Let's begin with a phenylalanine. It sits in a loop of our target, an archaeal cob(I)yrinic acid a,c-diamide adenosyltransferase, and our 75-residue helical minibinder gathers side chains from two helices around its ring. Every structure and binding outcome here comes from a model, and none has been measured.

Here is the target: MTTVHVYTGNGGGKTTAALGVALRSAGWKRKTVFIQFMKGRPTGELKAAKQLAPFLEIKQFGGREFVNLRKPSSADKKRAGKALDYARKALAQKPDLLVLDEANLAAAIGLVGPAEVLALARAAPKKTRIILTGRNAPKEFVAAADFVSEIRDVKRPRAGTKPVKGIEY

And here is the starting binder: MEELMRQLTPDQQRFMRGFMRNLEEAESEKELIEIVRIFADKKLDYADNDNDEIVLQRLASEALERHHRRHHHHQ

Folding the sequences together gives this model.
Amino acid sequence: MTTVHVYTGNGGGKTTAALGVALRSAGWKRKTVFIQFMKGRPTGELKAAKQLAPFLEIKQFGGREFVNLRKPSSADKKRAGKALDYARKALAQKPDLLVLDEANLAAAIGLVGPAEVLALARAAPKKTRIILTGRNAPKEFVAAADFVSEIRDVKRPRAGTKPVKGIEY
Amino acid sequence: MEELMRQLTPDQQRFMRGFMRNLEEAESEKELIEIVRIFADKKLDYADNDNDEIVLQRLASEALERHHRRHHHHQ
Repeated sequence: MTTVHVYTGNGGGKTTAALGVALRSAGWKRKTVFIQFMKGRPTGELKAAKQLAPFLEIKQFGGREFVNLRKPSSADKKRAGKALDYARKALAQKPDLLVLDEANLAAAIGLVGPAEVLALARAAPKKTRIILTGRNAPKEFVAAADFVSEIRDVKRPRAGTKPVKGIEY
Repeated sequence: MEELMRQLTPDQQRFMRGFMRNLEEAESEKELIEIVRIFADKKLDYADNDNDEIVLQRLASEALERHHRRHHHHQ
């Protein structure tokens, strides 16, 4: 199995850390495929990735609704399945990095099976590194990973603190 | 609640209704905490400006208060 990284925890910065690796890799002309589960709106990283083409591709597979965490809809499961299918096809092109953004939460709530994600990692070319991000990483992901990083929410801003777009939101 | 919802786009309204449905279906305090944590993460994708962030957070607070009032009346 290739090298697997898990970025998990309740603090902010999981997606940003993976984007940081992708940015650094693009600087060395390495190809990243960055697949986002549970996201379906324009984001700053989606816009920025266009400037890093062809070294960074970001593709979203989420719907527009807050997913029902207890009983995910068939439509949301289908979107997550399409994200995995896209990832499998992307691996045939042997990217240097595959990021499955929010895959941890998607697996934790049953949008995809943890075994399905790990089977994708086992099928990956040995040269392709994989990063799995999101809160609530399944035990199976943590056990299978070579690196696990936990981002903790140590301090929250006081009420009334205004976030800045592109930085805090 | 209706007033705050009118300030949102249709996409943002759908997001908030999904959150409120999750609160209504929650069966434990642990589930409520998880729903709120995931909401805090996701609202960043749905706030197009500072006002959106404020409105989304106020709606979430009101929905959670209504859930707690129902529990308070039964306890």

That phenylalanine is target F66, surrounded by binder F15, F19, N22, I38 and F39. Around this core, target arginines R41, R64, R70 and R135 pair with binder carboxylates. We compare each variant with the best design so far, which we call the reference.

We start with D11E+I38V+E53R, and predicted affinity rises. In binder helix 2, D11 pairs with target R64, while the longer glutamate reaches R41 as well. In helix 3, the smaller V38 keeps the isoleucine's contacts with target F66, L69 and L105, and binder I35 now joins in against F66. In helix 4, position 53 still rests on target P163, although arginine brings a like charge near K162. Binder R14 also gains a salt bridge to target E65. The added pairing may help, but we cannot divide the credit. This variant becomes the reference.

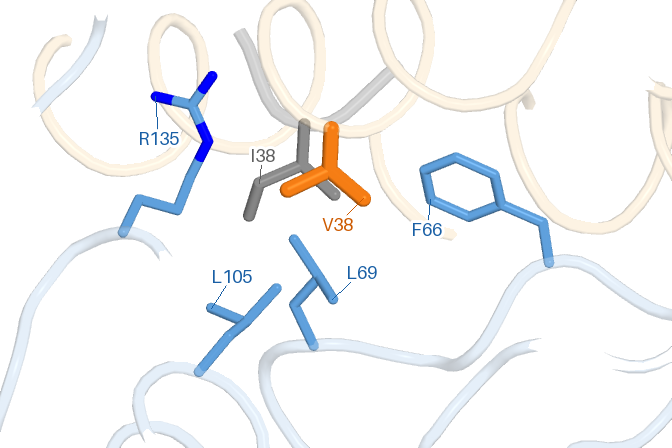
I38V beside target F66, L69, L105 and R135, with the old side chain gray, the new one orange and target residues blue. Throughout, dashed lines are the polar contacts of just the one model drawn; the text goes by what most predictions agree on, which may be fewer bonds.

With R14Y+F39L+D48A, predicted affinity falls sharply. Tyrosine at 14 lies against target R64 and E65 but cannot keep the salt bridge to E65. Leucine at 39, in helix 3, still touches target F66, while alanine at loop position 48 gives up a salt bridge to target R41. The binder shifts, E11 losing target R64 and I35 losing F66. The lost charge pairs are a plausible cause, though no change is isolated.

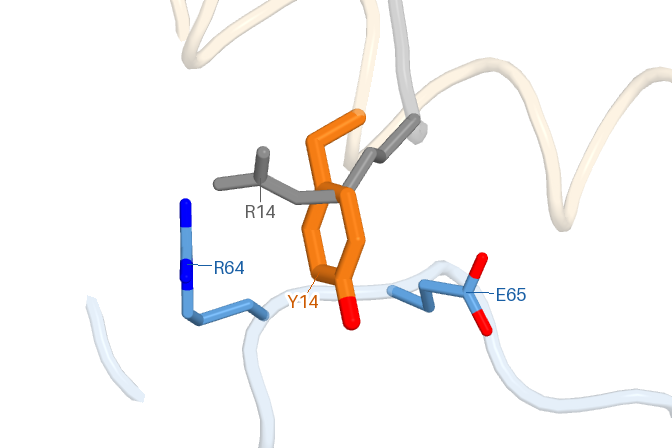
R14Y with target R64 and E65.

Next is E31K, which brings a steep fall in predicted affinity. Binder E31, in helix 3, forms a salt bridge with target R70. With lysine, the model cannot place the binder reliably, so we have no new contacts to read. Presumably an attraction has become a repulsion.

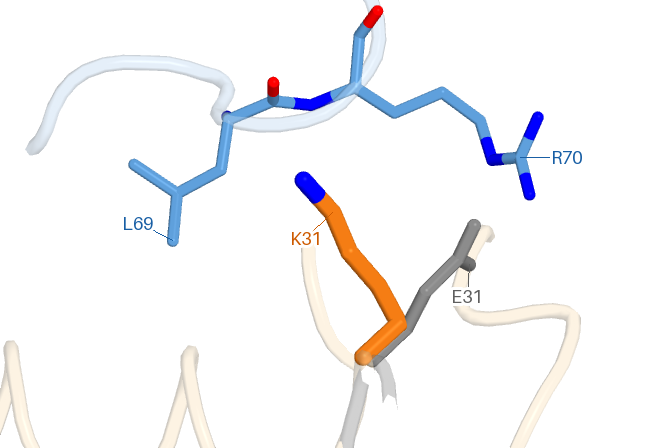
E31K, laid onto the reference pose, with target L69 and R70.

Now take K42L+Y46H+D50L, where predicted affinity falls a long way. In helix 3, K42 donates a hydrogen bond to the backbone of target M38; leucine cannot, and meets F66 instead. Nearby, Y46 lies against target R41 and R64 and bonds to the R64 backbone, whereas histidine keeps only R41. In helix 4, D50L trades a salt bridge with target K162 for a backbone hydrogen bond to Y169. Binder R14 also loses target E65. The new packing apparently fails to repay these polar losses.

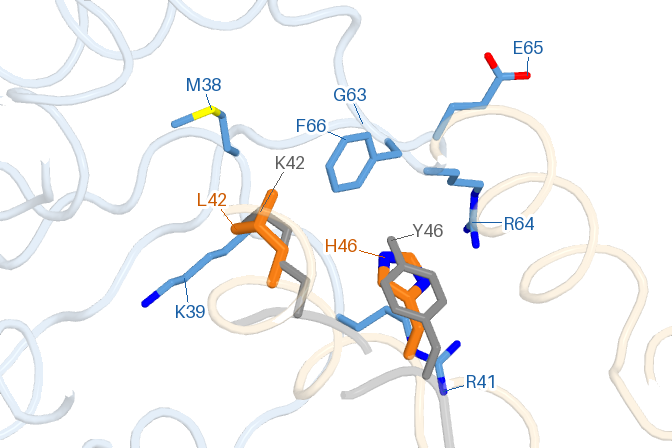
Y46H and K42L near target M38, K39, R41, R64 and F66.

What about R21Y? Predicted affinity falls heavily. Binder R21, in helix 2, has no lasting contact with the target, yet the tyrosine variant cannot be docked with confidence. The contacts don't explain this one.

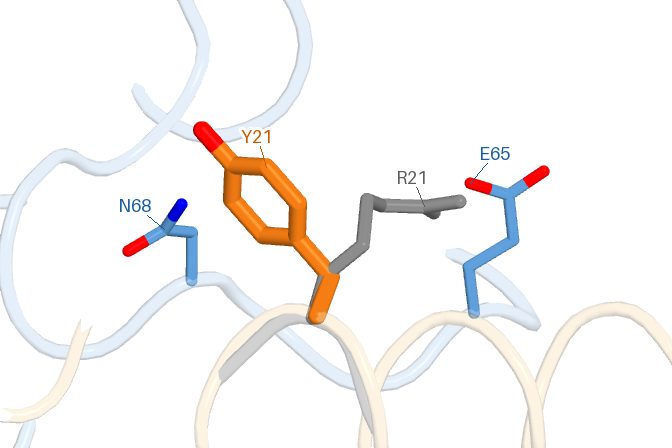
R21Y, laid onto the reference pose, with target E65 and N68.

Then comes E34L, and predicted affinity rises. The glutamate, in helix 3, hydrogen-bonds to target N136. Leucine gives that up and settles against target L69 and L105, while binder R37 gains a hydrogen bond to target N10. Those two target leucines offer a greasy patch, which probably suits a hydrocarbon better than a charge. We carry E34L into the reference.

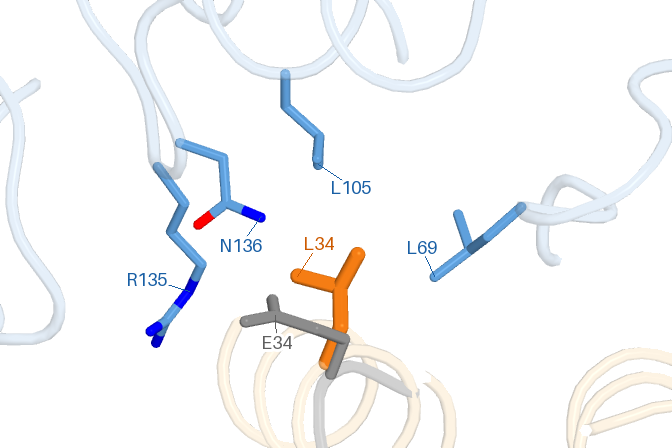
E34L among target L69, L105, R135 and N136.

E65A leaves predicted affinity about where it is. This is the binder's own E65, in helix 4, and neither glutamate nor alanine engages the target. We keep the reference.

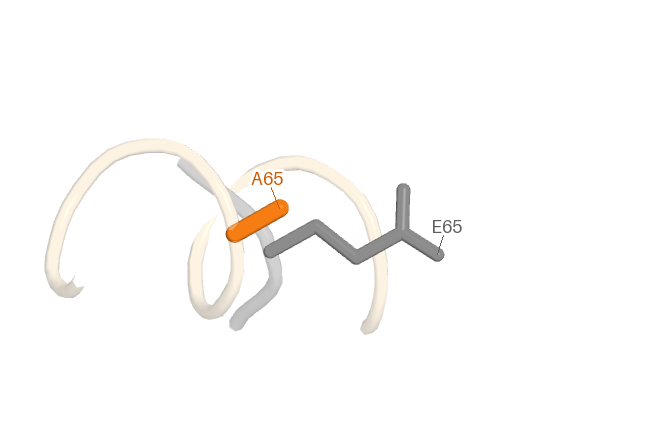
Binder E65A, with no target residue near enough to draw.

For R37Q+Y46H+D52H, predicted affinity holds roughly steady. Binder R37 bonds to target N10 but lies close to the like charge of R135. Glutamine loses N10 and hydrogen-bonds to R135 instead, perhaps an even trade. H46 again keeps target R41 and loses R64, and position 52, in helix 4, makes no steady contact either way. The reference stands.

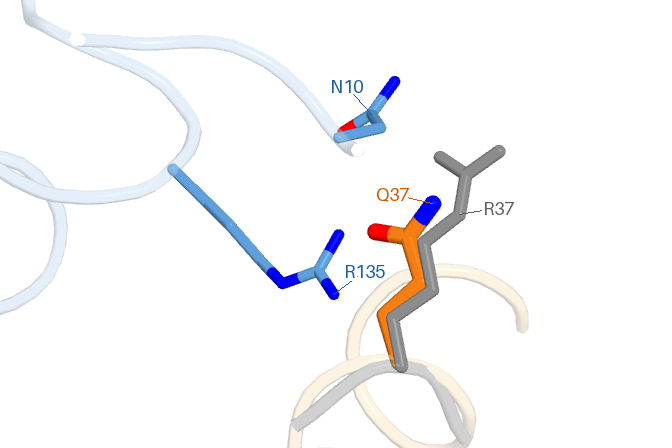
R37Q with target N10 and R135.

V36A+R37Q+K42H also makes little difference to predicted affinity. Position 36, in helix 3, stays off the target, and Q37 makes the same switch to R135. Histidine at 42 loses the bond to target M38 and leans on K39. So that bond seems dispensable, at least in this company. None of these changes is kept.

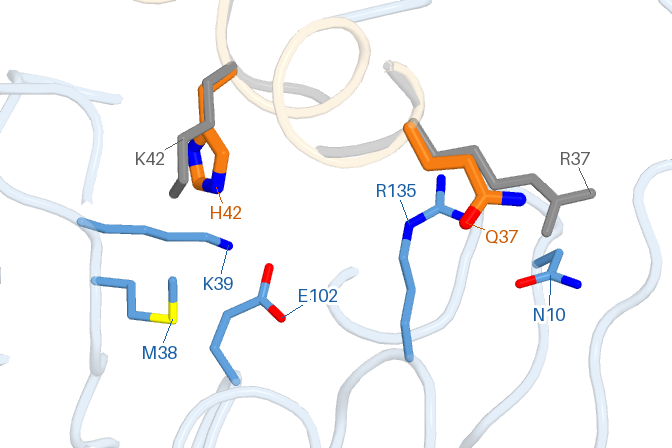
R37Q and K42H with target N10, M38, K39, E102 and R135.

With R66E, predicted affinity is essentially unchanged. Binder position 66 lies in helix 4, clear of the target with either charge, which probably explains why the reversal is tolerated. The reference stays.

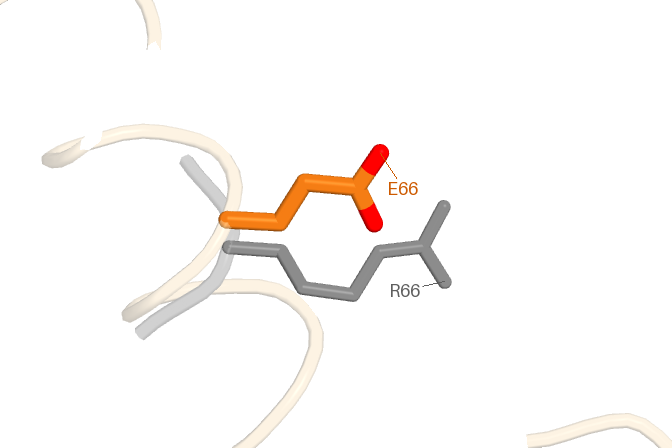
Binder R66E, with no target residue close enough to show.

Turn to N22Y, and predicted affinity falls dramatically. In helix 2, the asparagine nestles against target F66 and N68 and hydrogen-bonds to the backbone of V67 and L69. Tyrosine touches F66, V67 and N68 but makes neither bond, and binder E25 loses its hydrogen bond to N68. An amide can both donate and accept at a stretch of exposed backbone, and a bulky ring seems a poor substitute.

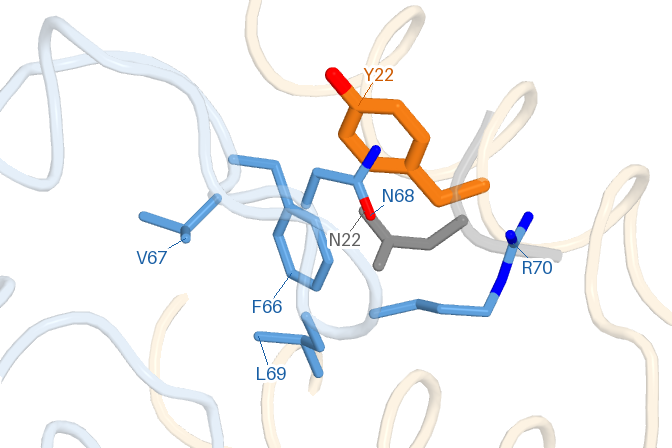
N22Y along target F66, V67, N68, L69 and R70.

Y46H alone barely moves predicted affinity. Histidine stays against target R41 and gives up the tyrosine's packing and hydrogen bond at R64. Those contacts therefore look optional, and the earlier fall with K42L+Y46H+D50L more likely involves the leucines or the combination. We stay with tyrosine.

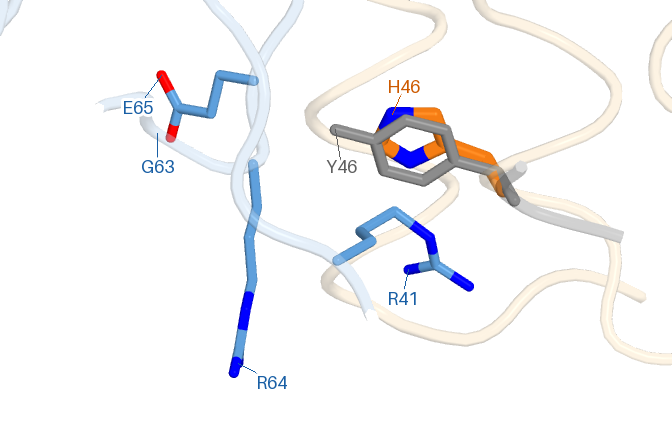
Y46H with target R41, G63, R64 and E65.

At the same position, Y46P makes predicted affinity fall. Proline loses target R64 and only grazes R41, and binder L44 loses target P163. Since histidine manages without R64, the likelier causes are the weakened R41 contact or proline distorting this end of helix 3.

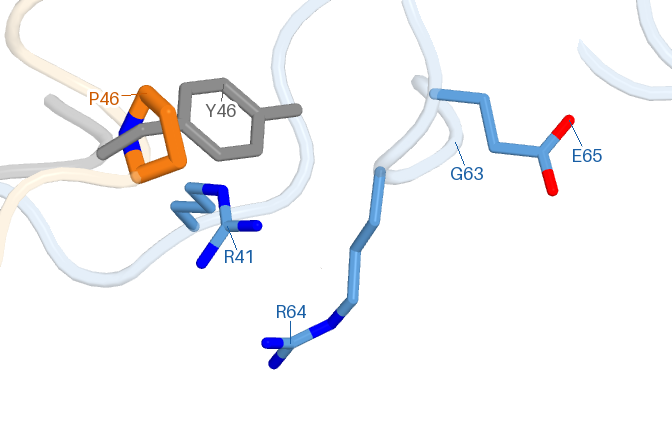
Y46P with target R41, G63, R64 and E65.

Consider E11D+N22Q+E27A, for which predicted affinity falls. The shorter D11 pairs with target R64 but no longer with R41. Glutamine at 22 preserves the asparagine's backbone bonds. In the loop between helices 2 and 3, alanine at 27 forfeits a salt bridge to target R70. Binder R14 loses its bridge to target E65, and binder E25 swaps target N68 for a backbone bond to R70. The lost salt bridges are natural suspects, but we cannot single one out.

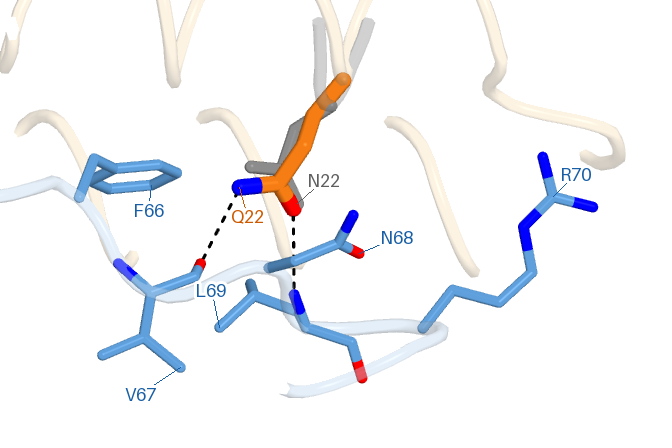
N22Q along target F66, V67, N68, L69 and R70.

E11N+F19I+L34D produces a large fall in predicted affinity. No trustworthy complex emerges, so we reason from the old contacts. Asparagine lacks the charge that pairs E11 with target R41 and R64. Isoleucine removes a helix 2 ring from target F66, and aspartate puts a charge where L34 meets target L69 and L105. Any of these could contribute.

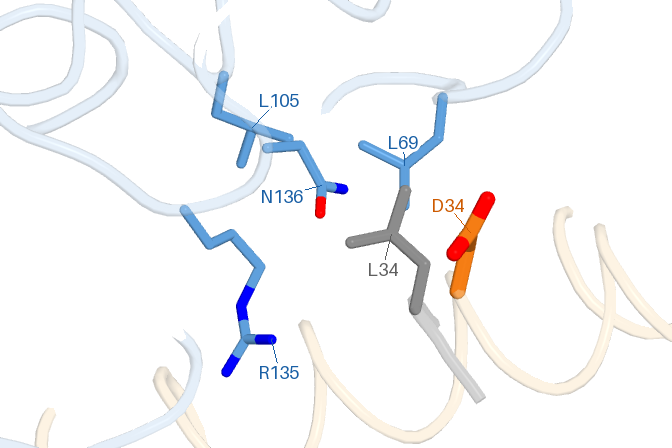
L34D with target L69, L105, R135 and N136.

With E11G+F19I+L44E, predicted affinity falls a great deal. Glycine loses both of E11's salt bridges and may loosen the helix. I19 still touches target F66, and E44, in helix 3, still lies on target P163 and Y169, though it brings a charge to those rings. Elsewhere, binder R14 loses its bridge to target E65, N22 loses F66, and L34 loses L105. The damage is widespread, and we cannot assign it to one change.

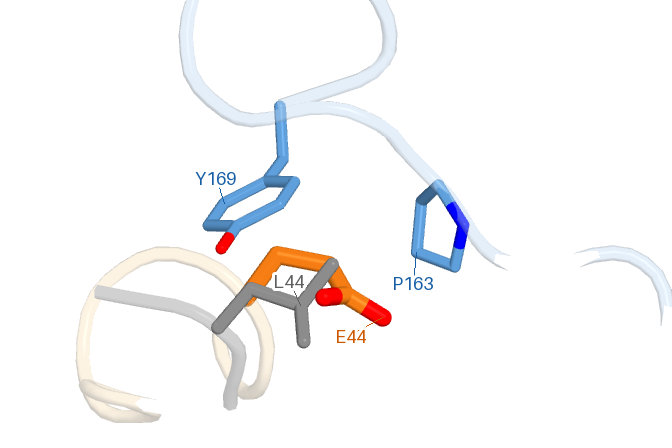
L44E against target P163 and Y169.

So the best design is the start plus D11E+E34L+I38V+E53R, with a predicted affinity far above the original and a confidently modelled interface.

Here is its sequence: MEELMRQLTPEQQRFMRGFMRNLEEAESEKELILIVRVFADKKLDYADNDNDRIVLQRLASEALERHHRRHHHHQ

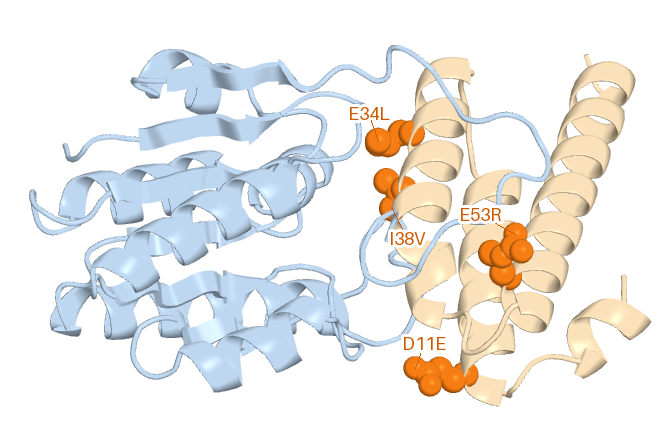
The final complex, with the target pale blue, the binder pale orange and side chains that differ from the start as orange spheres.

What does this target want? The predictions favor a hydrophobic core on target F66, L69 and L105, supplied by binder F15, F19, L34, I35, V38 and F39. The clearest single gain is leucine in place of glutamate at 34. Beside that core, they favor a small amide at binder 22 to bond with the target backbone.

Around the rim, they favor carboxylates facing the target's arginines: binder E31 and E27 at R70, and E11 reaching both R41 and R64. Only E31 is tested alone, and the pairing of binder D41 with target R135 is never varied. Binder 46 does best with a ring, tyrosine or histidine, against target R41. Positions 37 and 42 appear to allow some polar alternatives, and binder 65 and 66 tolerate the changes tried.

The predictions argue against lysine at binder 31, tyrosine at 21 or 22, proline at 46, and combinations that strip salt bridges from the rim.